A phenylalanine in a loop just past the end of a helix was the landmark of this site on a Treponema nitrogen regulatory protein of the P-II family. With a neighbouring leucine and isoleucine it formed a hydrophobic patch, flanked by acidic residues and lysines. The structures and binding changes described here were all predicted by computation, not measured.

Target sequence: MQENVNDSSSKNLVRIEIICSQALEEDFNEEFKNAGVAKRYTKISPVMGAGYSNPHLGDAVWPQLNLMYIIYCDDDEAKKIQDIVVKLRKLFITEGIACFIGRGTEV

Starting antibody Fv: VH: QVQLQQSGPRLVRPSQTLSLTCAISGDSVSNKYSRWSWIRQSPSRGLEWLGRTLVRNRVHNDYAVSVKSRITVNPDTSRNQFTLQLNSVTPEDTALYYCARSSFDDDSLPGVSFDYWGQGTLVTVSS VL: QSALTQPASVSGSPGQSITISCTGTSSNVRYMDLLNWYQQHPDKAPKVLLYEVSKRASGVSSRFSGSKSGNTASLTISGLQAEDQADYHCSSLDSNGDVVFGGGTKLTVL

In silico complex, binder last:
Amino acid sequence: MQENVNDSSSKNLVRIEIICSQALEEDFNEEFKNAGVAKRYTKISPVMGAGYSNPHLGDAVWPQLNLMYIIYCDDDEAKKIQDIVVKLRKLFITEGIACFIGRGTEV
Amino acid sequence: QVQLQQSGPRLVRPSQTLSLTCAISGDSVSNKYSRWSWIRQSPSRGLEWLGRTLVRNRVHNDYAVSVKSRITVNPDTSRNQFTLQLNSVTPEDTALYYCARSSFDDDSLPGVSFDYWGQGTLVTVSS
Amino acid sequence: QSALTQPASVSGSPGQSITISCTGTSSNVRYMDLLNWYQQHPDKAPKVLLYEVSKRASGVSSRFSGSKSGNTASLTISGLQAEDQADYHCSSLDSNGDVVFGGGTKLTVL
């Protein structure tokens, strides 16, 4: 029988994926530090991708690339991280910042 | 209240560098949610955005494609000001130059719009 | 050349409503939802009236309203008054993310 019920005691976490330009790495790190969030994360750099606005494709002509953050956190921390993403999108309108929210259970 | 006060020479010879300064009061050039722009206006070209600086953990500069090869915008945190340098000017660079702010601090600020402007400096490029 | 096209001039009489258009192209202007309107009186810096098409800046009269249809934004001034005589500029971002302005519209109040 598969476990289907969200139980706060079973470490049911939010999974946040953020994909952005490498140029924004320090901006995200500073916002995370100031808000006291994303203390434990996995970062993949470089990555390639294209978005709606300004795709960052690493090639011989334009070597700037993206990075990806993967963060597992509780709901309160996830809200703070989402607020940071919204703020940085407004500040860097033409930079493609993607944020995906999912769920995960830590075993 | 934010105020922007401009200074700099009003006459520049062709091929020289146009340099202007914008002093800020009521905000900081290093405010991590405020972008500081230079915009010029001429009868033939109307309003033209030239470039901007944003100071955070590092300096983020963006320049209009039309002037990107000739322009530098520099913040000066110790004097709370920012400067325009436009190299290799020609008479087509004659214009009224403005500095301006845009801010993203909270949703109550108008984003990409310029809410505070300097008084303007008419710069003539002539022999 | 401006990527945003405005009529060069518009006129109206006190009490009338007038509309100023601002048209972008899909190839040059991608951010019509971020379009701003500025009012500029002679010898003064521009002053923001509207941002994000229709949102009024602080202290701007409700006589000023904005709308958008496709790639054309419109500024409407109702109850036209003498002090509305000014230049009006629209602004957005182009495909490079550069700030662009329209050519400006001179409003004459007769």
């Amino acid at each position: 029988m598969q476990e289907n019920v969200n139980d706060s005691s079973s470490k049911n976490l939010v999974r946040i994926e953020i994909i952005c330009s490498q140029a924004l790495e320090e901006d995200f790190n500073e916002e995370f530090k100031n808000a006291g969030v994303a203390k434990r994360y996995t970062k993949i750099s470089p990555v390639m991708g294209a978005g709606y606005s300004n795709p960052h494709l690493g090639d011989a002509v334009w070597p700037q690339l993206n990075l990806m953050y993967i963060i597992y956190c509780d709901d309160d921390e996830a809200k703070k991280i989402q607020d940071i993403v919204v703020k940085l999108r407004k500040l860097f309108i033409t930079e493609g910042i993607a944020c995906f929210i999912g769920r995960g259970t830590e075993v | 209240q934010v105020q922007l006060q401009q200074s700099g020479p009003r006459l520049v010879r062709p091929s020289q560098t146009l340099s202007l300064t914008c002093a800020i009061s009521g905000d900081s050039v290093s405010n991590k949610y405020s972008r500081w722009s230079w915009i010029r206006q001429s009868p033939s070209r109307g309003l033209e955005w030239l470039g901007r600086t944003l100071v955070r953990n590092r300096v983020h500069n963006d320049y209009a494609v039309s002037v990107k090869s000739r322009i530098t915008v520099n913040p000066d945190t110790s004097r709370n000001q920012f400067t325009l340098q436009l190299n290799s000017v020609t008479p087509e660079d004659t214009a009224l130059y403005y500095c301006a702010r845009s801010s993203f601090d909270d949703d109550s600020l108008p984003g990409v719009s310029f809410d505070y402007w300097g008084q303007g400096t008419l710069v003539t490029v002539s022999s | 050349q401006s990527a945003l096209t405005q009529p060069a001039s518009v006129s109206g009489s006190p009490g009338q409503s007038i509309t100023i258009s601002c048209t972008g192209t899909s190839s040059n202007v991608r951010y019509m939802d971020l379009l701003n309107w500025y009012q500029q009186h002679p010898d003064k810096a521009p002053k923001v009236l509207l941002y994000e098409v229709s949102k009024r800046a602080s202290g701007v009269s409700s006589r000023f309203s904005g709308s958008k249809s496709g790639n054309t934004a419109s500024l409407t001034i109702s109850g036209l008054q003498a002090e509305d005589q000014a230049d009006y500029h629209c602004s957005s971002l182009d495909s490079n993310g550069d700030v662009v302005f329209g050519g400006g519209t001179k409003l004459t109040v007769l």

Numbering runs sequentially along each chain rather than by an antibody scheme, and antibody residues are marked heavy or light. At the start, heavy Leu54 and Arg56 rested against the target's Leu91 and that phenylalanine, Phe92, while the arginine also paired with target Asp27 and Glu31. Each mutant was built on, and compared with, the best design so far, called the incumbent.

## Mutant 1: heavy F104V

Heavy Phe104, in CDR-H3, lay against target Lys90 and Leu91. Shrinking it to valine was predicted to boost binding, and this mutant became the incumbent. Valine kept those contacts, and light Arg30 gained one with target Leu57. The aromatic ring was apparently unnecessary, and a compact side chain may have fitted more easily against the helix.

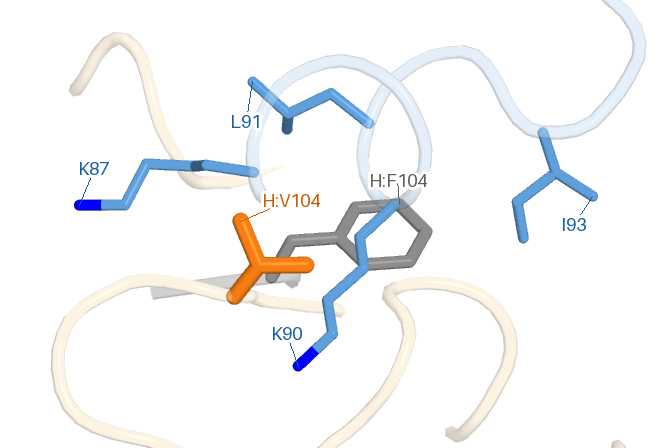
Heavy F104V, with the old side chain gray, the new one orange, and target Lys87, Lys90, Leu91 and Ile93 blue. Throughout, dashed lines are the polar contacts of just the one model drawn; only those that persist from model to model count as bonds in the text.

## Mutant 2: heavy R35N + H60R

Heavy Arg35, in CDR-H1, touched target Leu91 and hydrogen-bonded to its backbone, while heavy His60, in CDR-H2, leaned on target Phe92. Together the edits were predicted to boost binding, and both were carried forward.

Heavy Asn35 made no lasting contact, but heavy Arg60 stayed on target Phe92, formed a salt bridge with Asp27 and hydrogen-bonded to the Ala23 backbone. Elsewhere, heavy Asn57 bonded to target Asp27, heavy Val104 reached target Lys87, and the backbones of heavy Gly111 and target Lys90 formed a hydrogen bond. A long cation plausibly suited the acidic helix, though neither edit was tested alone.

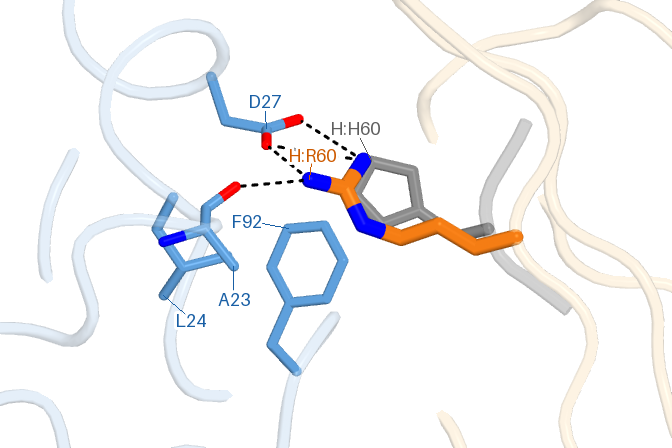
Heavy H60R beside target Ala23, Leu24, Asp27 and Phe92.

## Mutant 3: heavy R60Y + P110M

These edits replaced heavy Arg60, the partner of target Ala23, Asp27 and Phe92, and heavy Pro110 in CDR-H3, which grazed target Lys90 and Ile93. The pair was predicted to diminish binding and was dropped. Tyrosine kept the arginine's partners, but met Asp27 without a salt bridge. Methionine settled against Lys90 and Ile93, and light Leu93 also reached target Ile93. The lost charge may have outweighed the added packing, although the methionine could share the blame.

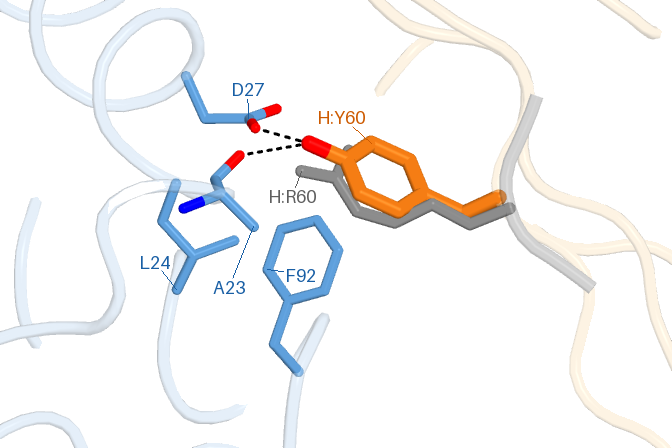
Heavy R60Y with target Ala23, Leu24, Asp27 and Phe92.

## Mutant 4: heavy V104W

Tryptophan replaced heavy Val104, which sat against target Lys87, Lys90 and Leu91. This was predicted to diminish binding sharply, so valine stayed. The tryptophan touched the same residues and hydrogen-bonded to the Lys87 backbone, while light Glu52 gained a salt bridge with target Lys90. These contacts did not explain the loss, but the earlier phenylalanine result also suggested that aromatic bulk fitted poorly here.

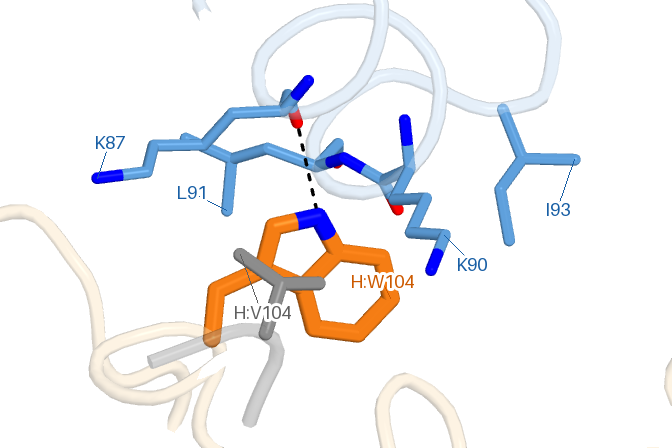
Heavy V104W near target Lys87, Lys90, Leu91 and Ile93.

## Mutant 5: heavy V104W + light G97H

The same replacement of heavy Val104 was paired with an edit at light Gly97, a CDR-L3 residue that brushed target Thr94. Predicted binding was again greatly diminished, and the incumbent stood. The complex could not be modelled reliably, so no new contacts could be read. Histidine evidently failed to rescue the tryptophan, and its own effect remained unknown.

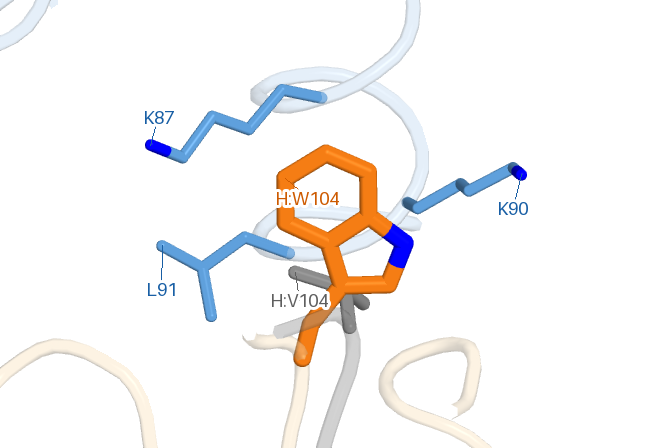
Heavy V104W with target Lys87, Lys90 and Leu91.

## Mutant 6: heavy G111K

Heavy Gly111, in CDR-H3, held target Lys90 through a hydrogen bond between their backbones. A lysine here was predicted to diminish binding and was not kept. The bond disappeared, and the new residue found no stable partner. A long, positive side chain may have been hard to accommodate beside the target's own lysine.

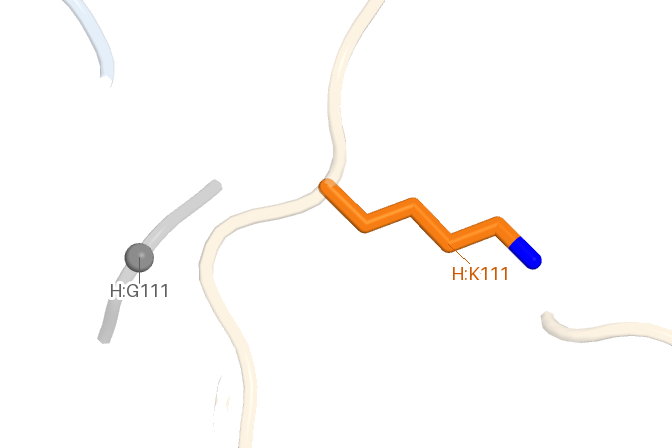
Heavy G111K, with the old antibody laid onto the new pose and no target residue near enough to draw.

## Mutant 7: heavy V112I + light L93I

Heavy Val112, in CDR-H3, rested on target Ile93, while light Leu93, in CDR-L3, only skimmed target Ile93 and Thr94. Changing both to isoleucine left predicted binding about the same, and neither edit was retained. Heavy Ile112 had only marginal contact with target Ile93, as did light Ile93 with target Thr94. Reshaping these hydrophobic side chains seemed to offer no closer fit.

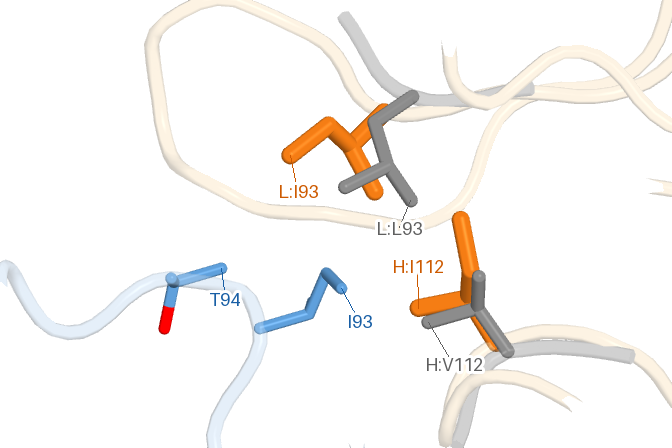
Light L93I and heavy V112I beside target Ile93 and Thr94.

## Mutant 8: heavy Y33D

Heavy Tyr33, in CDR-H1, lay against target Glu31 and Lys87 and hydrogen-bonded to the glutamate. Aspartate made no clear difference to predicted binding, so tyrosine remained. The new carboxylate formed a salt bridge with Lys87 but sat near the like charge of Glu31. Heavy Lys32 switched its salt bridge from target Glu30 to Glu31 and also approached Lys87. With opposite target charges so close together, attraction and repulsion probably cancelled.

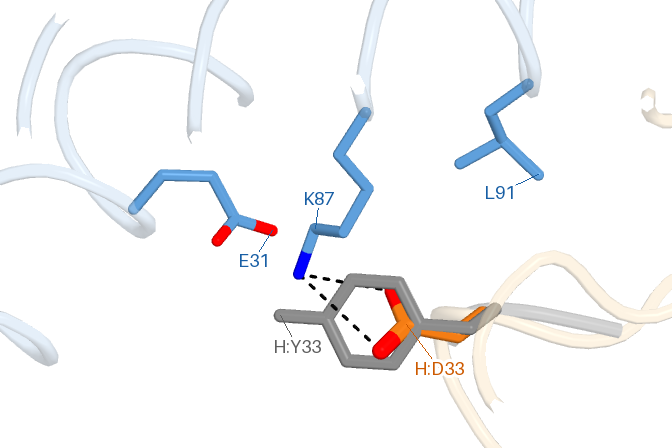
Heavy Y33D among target Glu31, Lys87 and Leu91.

## Mutant 9: heavy L54Y

Heavy Leu54, in CDR-H2, covered target Leu91 and Phe92. Tyrosine in its place was predicted to diminish binding greatly and was rejected. It touched Phe92 but no longer Leu91, and heavy Arg60 lost its bond to the target Ala23 backbone. The larger, more polar side chain likely spoiled a close hydrophobic fit and disturbed its neighbours.

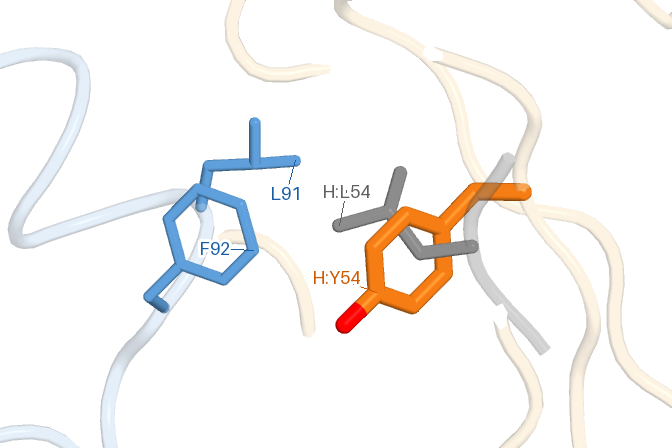
Heavy L54Y with target Leu91 and Phe92.

## Mutant 10: heavy V112I

Heavy Val112, which contacted target Ile93, was now edited alone. Predicted binding held roughly level, and the incumbent was kept. Isoleucine lay against the same residue, suggesting that its extra carbon was tolerated but added little.

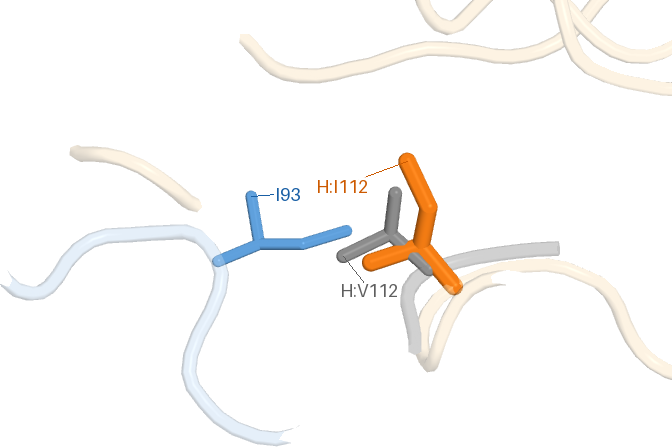
Heavy V112I next to target Ile93.

## Mutant 11: heavy N57S

Serine replaced heavy Asn57, a CDR-H2 residue hydrogen-bonded to target Asp27. The edit was predicted to leave binding essentially unchanged and was not adopted. Serine bonded to target Glu26 instead, so the acidic helix seemed to offer comparable partners for small polar side chains.

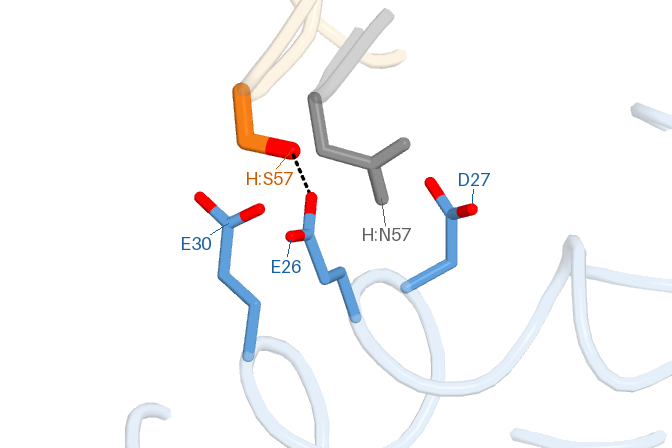
Heavy N57S near target Glu26, Asp27 and Glu30.

## Mutant 12: heavy G111A

This edit added a methyl group to heavy Gly111, the backbone partner of target Lys90. Predicted binding scarcely moved, and glycine stayed. Alanine preserved the backbone bond and also touched target Leu91. Set beside the lysine result, this suggested room for a small side chain that left the bond intact.

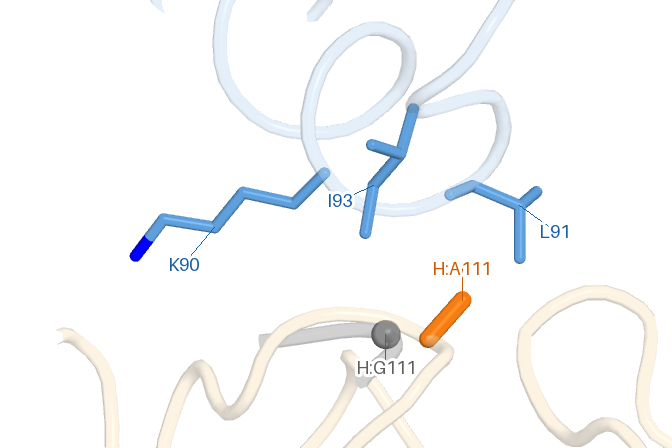
Heavy G111A with target Lys90, Leu91 and Ile93.

## Mutant 13: heavy K32P + N35W

In CDR-H1, heavy Lys32 formed a salt bridge with target Glu30, whereas heavy Asn35 had no consistent partner. The combined edits were predicted to boost binding, giving a new incumbent.

Proline gave up the salt bridge and only grazed target Leu91. Tryptophan lay against target Phe92 and restored the hydrogen bond to the Leu91 backbone once made by heavy Arg35. An indole offers both a broad nonpolar face and a hydrogen-bond donor, which may explain the gain. Proline might also have stiffened the loop, and the two effects were not separated.

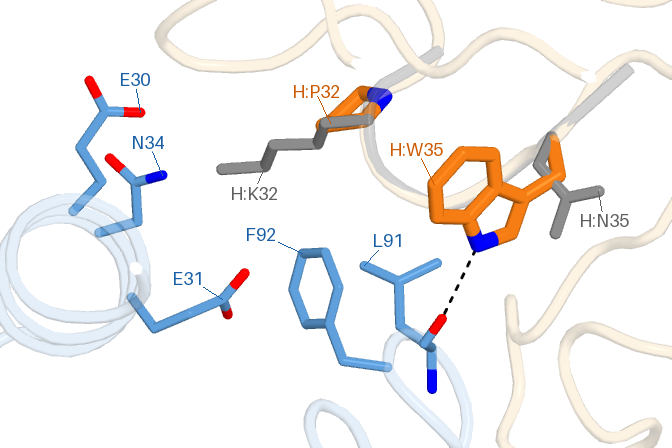
Heavy K32P + N35W with target Glu30, Glu31, Asn34, Leu91 and Phe92.

## Mutant 14: heavy V104L

Heavy Val104 still touched target Lys87, Lys90 and Leu91. With leucine, binding was predicted to stay about the same, so valine was retained. Leucine kept those contacts, while target Lys87 lost a salt bridge with heavy Asp105 and gained a hydrogen bond with heavy Tyr33. Either aliphatic side chain seemed to suit this spot.

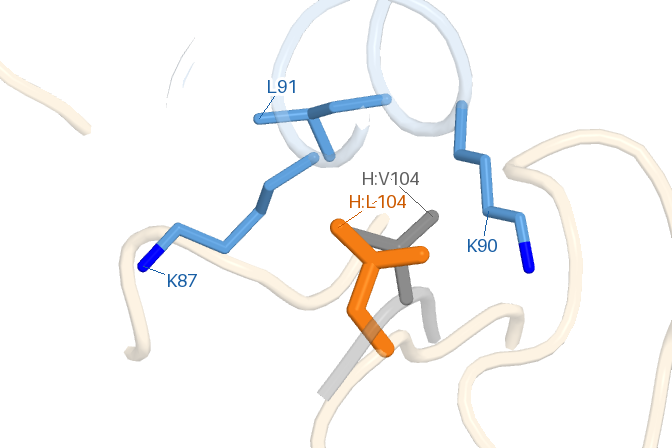
Heavy V104L beside target Lys87, Lys90 and Leu91.

## Mutant 15: light S27T

Light Ser27, in CDR-L1, had no persistent contact with the target. Threonine was predicted to be neutral for binding and was not carried forward. It found no partner either, probably because the position lay outside the interface.

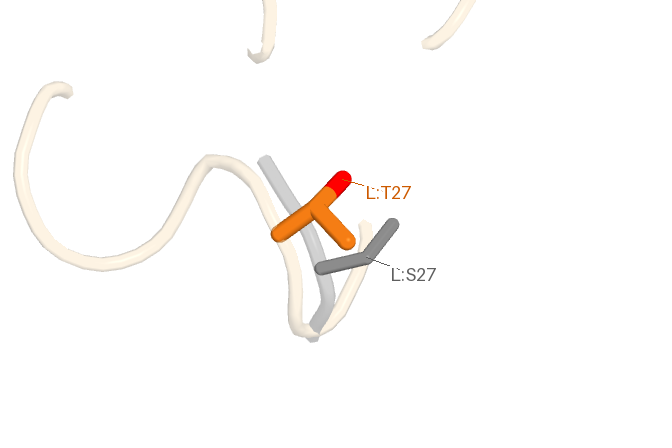
Light S27T, with no target residue near enough to draw.

## The final design

Mutant 13 was the best design overall and was predicted to bind far better than the start. Its net edits were heavy K32P + R35W + H60R + F104V.

Final sequence: VH: QVQLQQSGPRLVRPSQTLSLTCAISGDSVSNPYSWWSWIRQSPSRGLEWLGRTLVRNRVRNDYAVSVKSRITVNPDTSRNQFTLQLNSVTPEDTALYYCARSSVDDDSLPGVSFDYWGQGTLVTVSS VL: QSALTQPASVSGSPGQSITISCTGTSSNVRYMDLLNWYQQHPDKAPKVLLYEVSKRASGVSSRFSGSKSGNTASLTISGLQAEDQADYHCSSLDSNGDVVFGGGTKLTVL

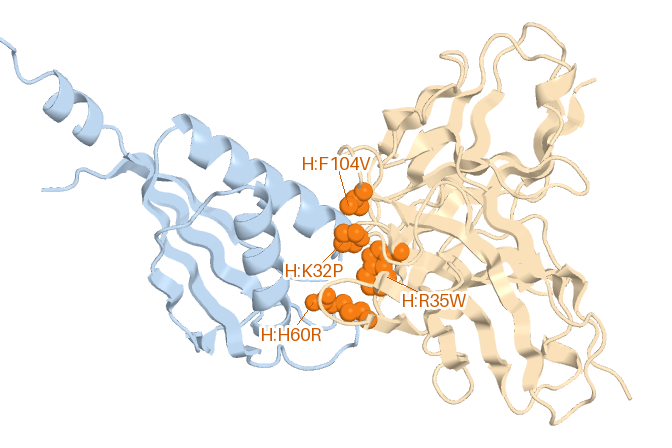
The whole final complex, with the target pale blue, the antibody pale orange and side chains that differ from the start as orange spheres.

The predictions favored enclosing target Leu91 and Phe92 with a leucine at heavy 54 and a tryptophan at heavy 35, the latter tested only alongside heavy Pro32. They favored arginines facing the acidic helix, with heavy Arg60 on target Asp27 and the unedited heavy Arg56 on Asp27 and Glu31. Near target Lys87 and Lys90, they preferred valine or leucine at heavy 104, and glycine or alanine at heavy 111 with its backbone bond preserved.

Heavy 33, 57 and 112 tolerated the edits tried without predicted gain. The changes to avoid, by these predictions, were aromatic bulk at heavy 54 or 104, lysine at heavy 111 and, less certainly, loss of the positive charge at heavy 60.